User: The target is polyhydroxyalkanoic acid synthase from Pseudomonadota: MAEIFIQRDHTLGMEKARAVAAQWQKEAEEDWGMDCTYVANETNEKGEVQDRLNFERAGASGHLCVTATHLSMRLELGFLMASFKDKIEEKISSNLDKLLG

The starting nanobody, numbered sequentially like the target, is: QVQLVESGGGSAQPGGSLRLSCAVSGSTDGIFLYGWFRQAPGKQRELVARIRRSTGSTNYADSVKGRFTISRDNGWNTVYLQSNSLKPEDSAVYYCNVKKFVPYSLDPAEYWGQGTQVTVSS

Modelled complex:
Amino acid sequence: MAEIFIQRDHTLGMEKARAVAAQWQKEAEEDWGMDCTYVANETNEKGEVQDRLNFERAGASGHLCVTATHLSMRLELGFLMASFKDKIEEKISSNLDKLLG
Amino acid sequence: QVQLVESGGGSAQPGGSLRLSCAVSGSTDGIFLYGWFRQAPGKQRELVARIRRSTGSTNYADSVKGRFTISRDNGWNTVYLQSNSLKPEDSAVYYCNVKKFVPYSLDPAEYWGQGTQVTVSS
């Protein structure tokens, strides 16, 4: 098992951050075969309102959280994908940077 | 290898119907997305309809919503496109497409059929 964790600060505000999460969901479902569940308006550990997008497929599962100023993503990789962690992390980081602008 | 064979194409009058079939065979474990695309002469290939294996959820191009329906048999051995209320602008080669998980990448393998011609008279 391997874990990818990516964080980004941003200045988009909540409405645009939700649009980024929605676009991530579309791409994850269409390009990577993820099954996704969206949870709006939960409270994170810092007491902030966030939205959380859960995603899962064979060999990978995780979530993306957005707030008005922050985005975080965790992905757990199964044994077969774990050897490719660095390549997968680079692809995801590039995709998130593109979506954040 | 996944093999995709389209059938059911042909000629139709405006307002007519055709049912396209795609036989899916070979190494089919891990296919997660099935779809129909089309390409008219001089145009780019475009999505028509797709269906997700895990949930059965479907998406359609705006140009075919309410007229075309994607479906499949219980075993996912055949995927269908029921094409109703056909228009001359629906004339194209229709291609079956699938995406399949590979064990070492998030990027899927993608497979295409050879296509079947649909011609709607003007």

All structures and binding outcomes here are computed predictions, not measurements.

Binder F32 rests against target W32 and G33. Does F to Y at position 32 impair binding?

Advisor: Yes, predicted binding is greatly impaired, and no reliable pose emerges. Tyrosine adds only a hydroxyl, so the site may lack room or a partner for that polar group.

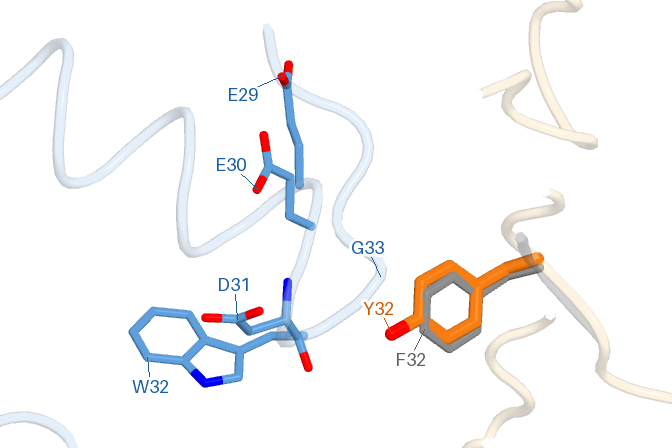
F to Y at position 32, with the old side chain gray, the new one orange and target E29 through G33 blue. In every panel, a dashed line is a polar contact in that particular model; the text counts only contacts that most of the models share.

User: Binder R52 lies against target E29 and hydrogen bonds to its backbone. With R to Q at position 52, does the design bind less or more avidly than the parent sequence?

Advisor: Far less avidly, by prediction, with no dependable pose. Glutamine is shorter and neutral, so it probably loses arginine's reach and its attraction to this acidic patch.

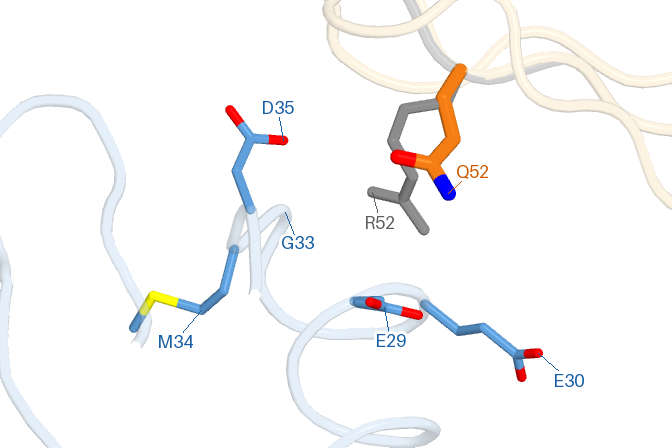
R to Q at position 52, overlaid on the parent pose near target E29, E30 and D35.

User: Binder S105 only grazes target R57 and M81. Is S to I at position 105 predicted to give a better binder?

Advisor: No, it is predicted to be much worse, and its placement is uncertain. Serine's faint contacts don't explain this, though a branched side chain might disturb the CDR3 loop.

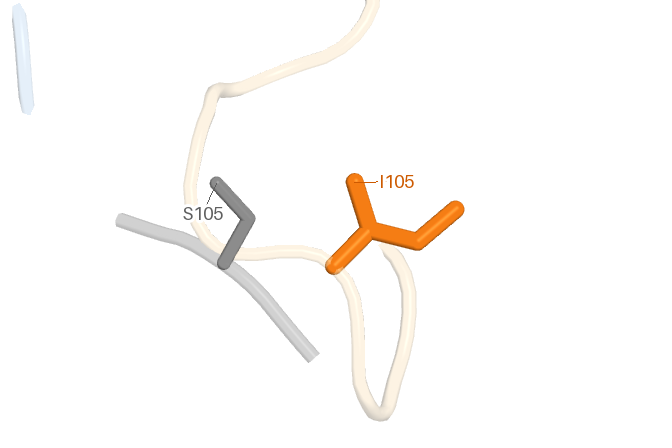
S to I at position 105, overlaid on the parent pose.

User: Binder Y104 leans on target F84. Should I expect Y to D at position 104 to leave binding intact, or change it?

Advisor: Expect a large change for the worse. The model finds no convincing pose, and a short, charged aspartate is plausibly a poor neighbor for a hydrophobic ring.

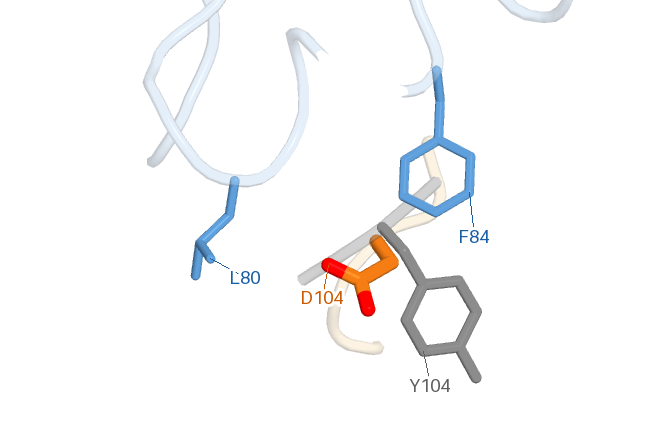
Y to D at position 104, beside target L80 and F84.

User: Binder P108 sits against target D31. Is P to R at position 108 expected to increase affinity?

Advisor: No, a decrease is expected, and the pose is unresolved. Although arginine's charge complements target D31, its long side chain may fit poorly here.

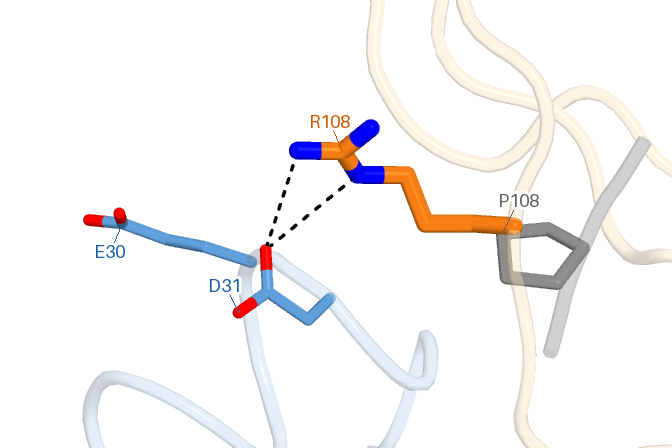
P to R at position 108, near target E30 and D31.

User: Binder F101 contacts target G33 and R57. Does F to D at position 101 weaken binding?

Advisor: Yes, predicted binding is much weaker. Aspartate could in principle pair with target R57, but there is no trustworthy pose to show that, or to explain the loss in this parent sequence.

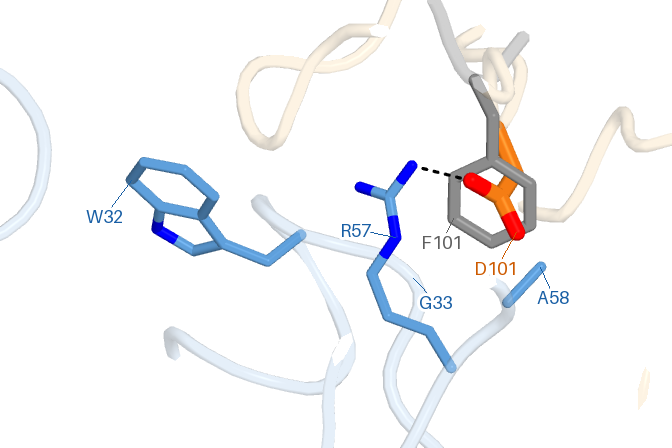
F to D at position 101, with target W32, G33, R57 and A58.

User: Returning to binder Y104, against target F84, does Y to F at position 104 make binding less or more avid?

Advisor: Much less avid in the prediction, with no settled pose. Only the hydroxyl is removed, and the parent's contacts don't reveal why that matters.

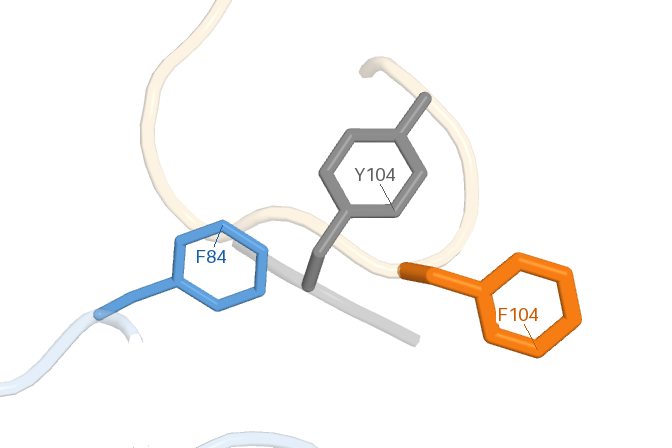
Y to F at position 104, beside target F84.

User: Is P to H at position 108, again replacing the proline against target D31, predicted to give a better binder?

Advisor: Yes, it is predicted to be better, and this design becomes the parent sequence. Binder H108 still lies against target D31 and adds a hydrogen bond to its backbone, which proline cannot donate. That bond likely contributes to the gain. Elsewhere, binder Y104 picks up target L80, while binder F32 loses target W32.

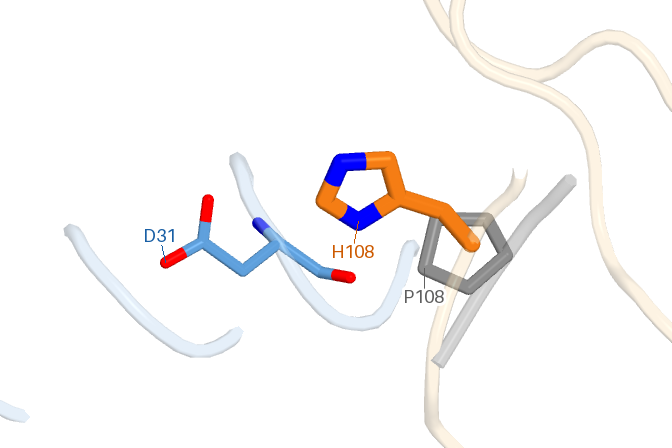
P to H at position 108, beside target D31.

User: Binder F32 now rests on target G33, and binder R50 forms a salt bridge with target E30. Should I expect F to I at position 32 plus R to S at position 50 to change binding?

Advisor: Yes, expect it to be far worse, with no credible pose. Losing the flat ring, the charge pair or both could be responsible.

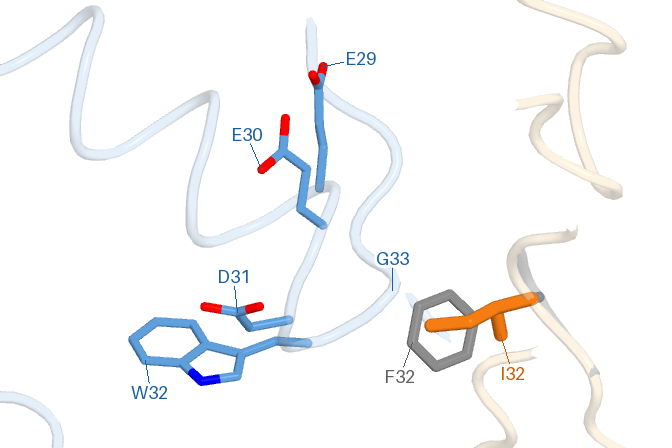
F to I at position 32, overlaid on the parent pose near target E29 through G33.

User: Binder L106 nestles among target W32, R57, M81, I88 and I92, while binder H108 bonds to target D31. Is L to A at position 106 with H to L at position 108 expected to raise affinity?

Advisor: No, a steep drop is expected, and no clear pose emerges. Alanine probably underfills a largely hydrophobic pocket, and leucine's side chain cannot make histidine's hydrogen bond. Their effects can't be separated.

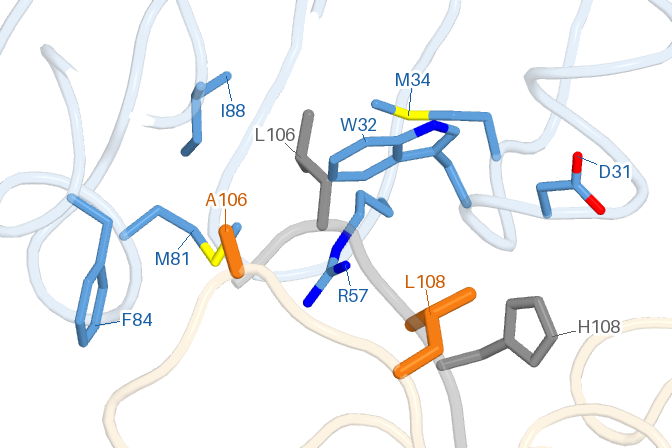
L to A at position 106 and H to L at position 108, with target D31, W32, M81 and I88.

User: Does F to H at position 32, replacing the ring on target G33, impair binding?

Advisor: Yes, severely, according to the prediction, which leaves the pose uncertain. Together with the tyrosine result, this suggests that the site prefers a nonpolar ring.

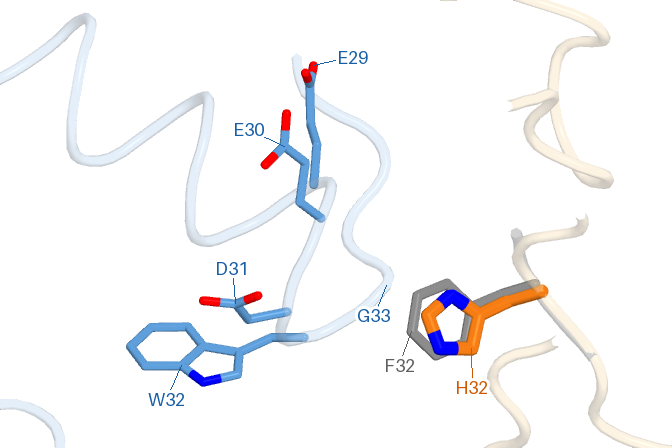
F to H at position 32, near target E29 through G33.

User: Binder R52 holds the backbone of target E29, and binder L106 occupies the pocket by target W32. With R to T at position 52 and L to F at position 106, is binding less or more avid?

Advisor: Less avid, as modeled. Binder T52 makes no lasting contact. Binder F106 stays in the pocket, adding target M34, A60 and L75 but losing I92. The missing arginine may outweigh the new packing, though neither substitution is isolated.

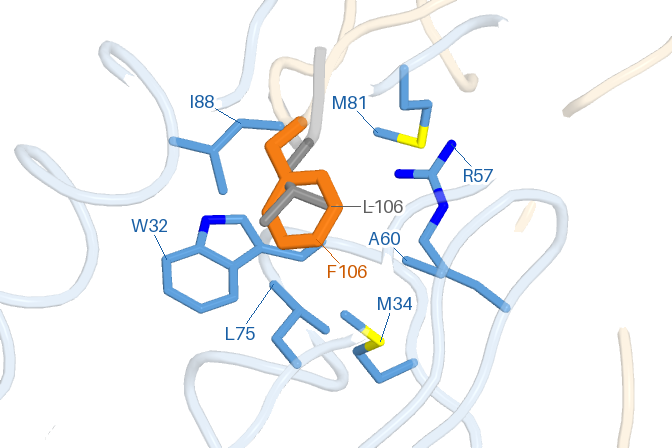
L to F at position 106, among target W32, M34, A60, L75 and M81.

User: Binder F101 touches target G33 and R57, and binder L106 fills that pocket. Is F to I at position 101 with L to M at position 106 predicted to be better?

Advisor: No, it is predicted to be comparable, so the parent sequence stays. Binder I101 retains target R57, while binder M106 meets target W32, M34 and I88 and hydrogen bonds through its backbone to K91. Flexible, hydrophobic methionine seems a workable replacement for leucine in this pairing.

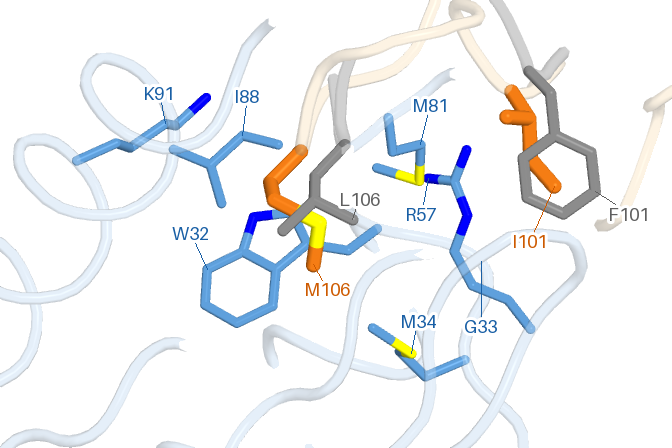
F to I at position 101 and L to M at position 106, with target W32, M34, R57, I88 and K91.

User: Binder F101 contacts target G33 and R57, and binder Y104 contacts target L80 and F84. Should I expect F to D at position 101 with Y to V at position 104 to leave binding intact?

Advisor: Yes, expect it roughly intact, and the parent sequence is kept. Binder D101 lies against target R57, and binder V104 against target F84. New hydrogen bonds from the backbone of binder V102 and S105 to target R57 may offset lost packing. Aspartate at 101 fares badly alone in the starting sequence, so its effect apparently depends on binder V104, H108 or both.

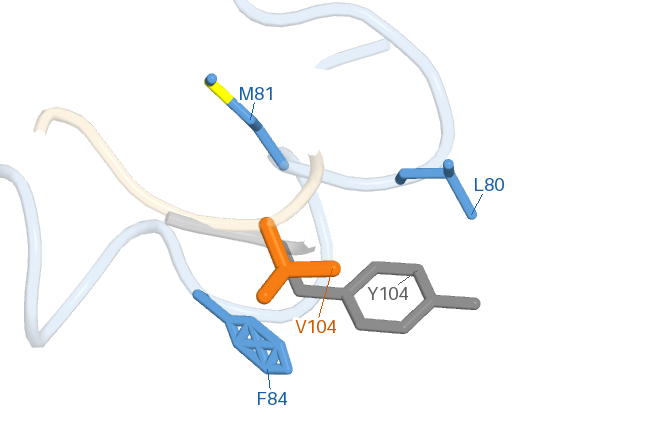
Y to V at position 104, near target L80, M81 and F84.

User: Binder R52 bonds to target E29, and binder S105 brushes target R57 and M81. Is R to N at position 52 with S to D at position 105 expected to increase affinity?

Advisor: No, a large decrease is expected, without a reliable pose. Every design replacing binder R52 so far loses ground, suggesting that its length and charge matter, but the aspartate may also hurt.

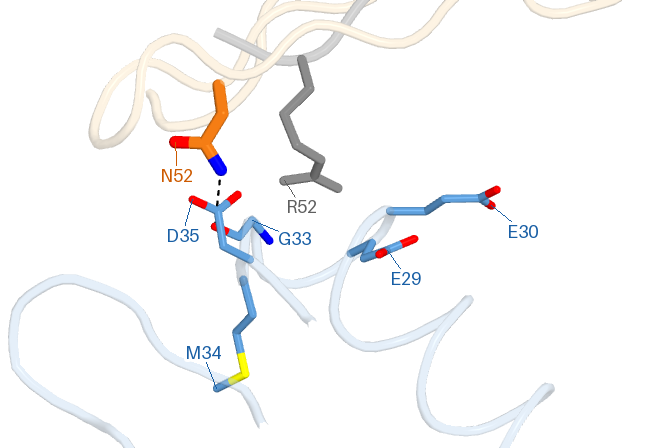
R to N at position 52, near target E29, M34 and D35.

User: Binder F101 sits on target G33 and R57, while binder S105 hardly reaches target R57 and M81. Does F to Q at position 101 with S to Y at position 105 impair binding?

Advisor: No, it improves predicted binding, and both substitutions join H108 in the parent sequence. Binder Q101 keeps target R57 and hydrogen bonds to the backbone of G33. Binder Y105 lies along target K87, I88 and K91, bonding to the K87 backbone.

Further hydrogen bonds link binder R52, V102 and L106 to target M34, R57 and K91 respectively, while binder D107 loses its salt bridge to target K91. The added bonds and helix packing probably outweigh that loss, though neither substitution can take sole credit.

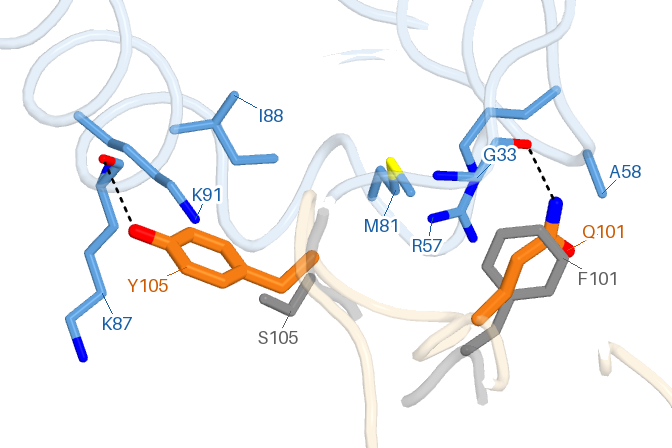
F to Q at position 101 and S to Y at position 105, with target G33, R57, K87, I88 and K91.

User: Binder D107 now only skims target D31, W32, R57 and K91. Does D to F at position 107 make binding less or more avid?

Advisor: Far less avid, by prediction. Binder F107 settles against target W32 and K91, but binder R52 loses its bonds to the target backbone at E29 and M34 and trades a salt bridge with target D35 for one with E29. The bulky ring may shift the binder at the expense of that anchor.

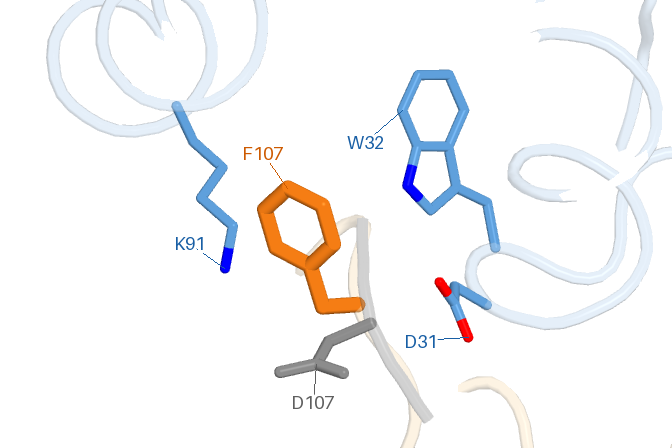
D to F at position 107, near target D31, W32 and K91.

User: Binder Y104 covers target L80 and F84, and binder Y105 covers target K87, I88 and K91. Is Y to G at position 104 with Y to S at position 105 predicted to be better?

Advisor: No, it is predicted to be worse. Both small residues make only glancing contact, and the backbone bonds from binder V102 and L106 disappear, although binder D107 regains its salt bridge. Removing both rings likely loosens the loop's hold on the target's helices.

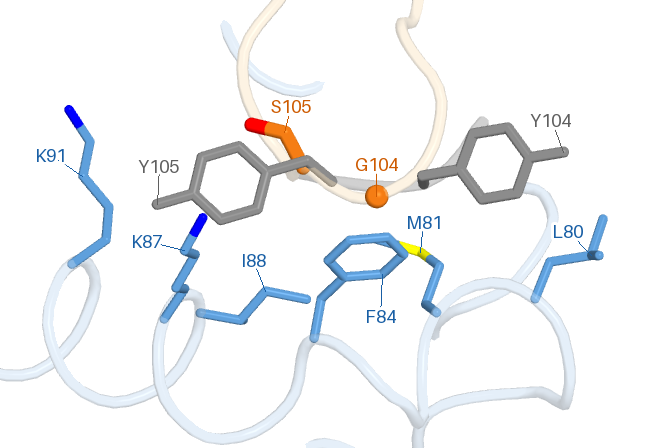
Y to G at position 104 and Y to S at position 105, with target L80, F84, K87, I88 and K91.

User: Which design is best overall, and what does this target want from a binder?

Advisor: The best combines F to Q at position 101, S to Y at position 105 and P to H at position 108, and is predicted to bind far better than the start. Its sequence is: QVQLVESGGGSAQPGGSLRLSCAVSGSTDGIFLYGWFRQAPGKQRELVARIRRSTGSTNYADSVKGRFTISRDNGWNTVYLQSNSLKPEDSAVYYCNVKKQVPYYLDHAEYWGQGTQVTVSS

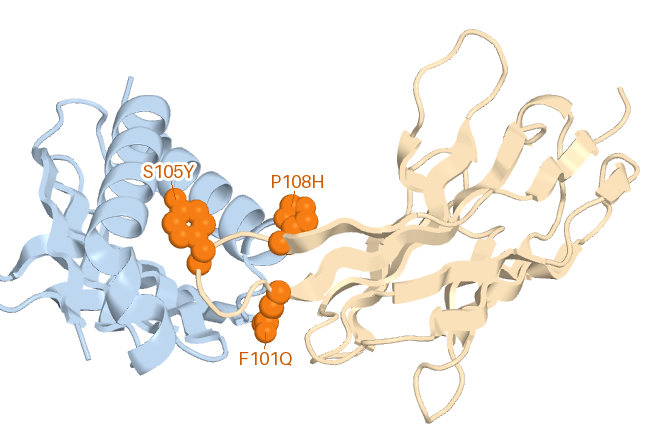
The final complex, with the target pale blue, the binder pale orange and the substituted side chains as orange spheres.

The predictions favor positive charges and hydrogen bond donors facing the target's acidic stretch from E29 to D35. Binder R50, R52 and K99 form salt bridges there, S54 bonds to target D35, and binder Q101 and H108 bond to the target backbone. Beside them, binder position 32 does best with phenylalanine.

On the target's hydrophobic surface, the predictions favor a sizable nonpolar residue at binder position 106, such as leucine or perhaps methionine, with tyrosines at 104 and 105 against the helices. Positions 101 and 104 accept alternatives in some combinations.

They argue against shortening binder R52, replacing F32, stripping bulk from 104 and 105 together, or introducing isoleucine at 105, phenylalanine at 107 or arginine at 108. Extra local packing appears to be a poor trade when it costs the polar contacts of binder R52.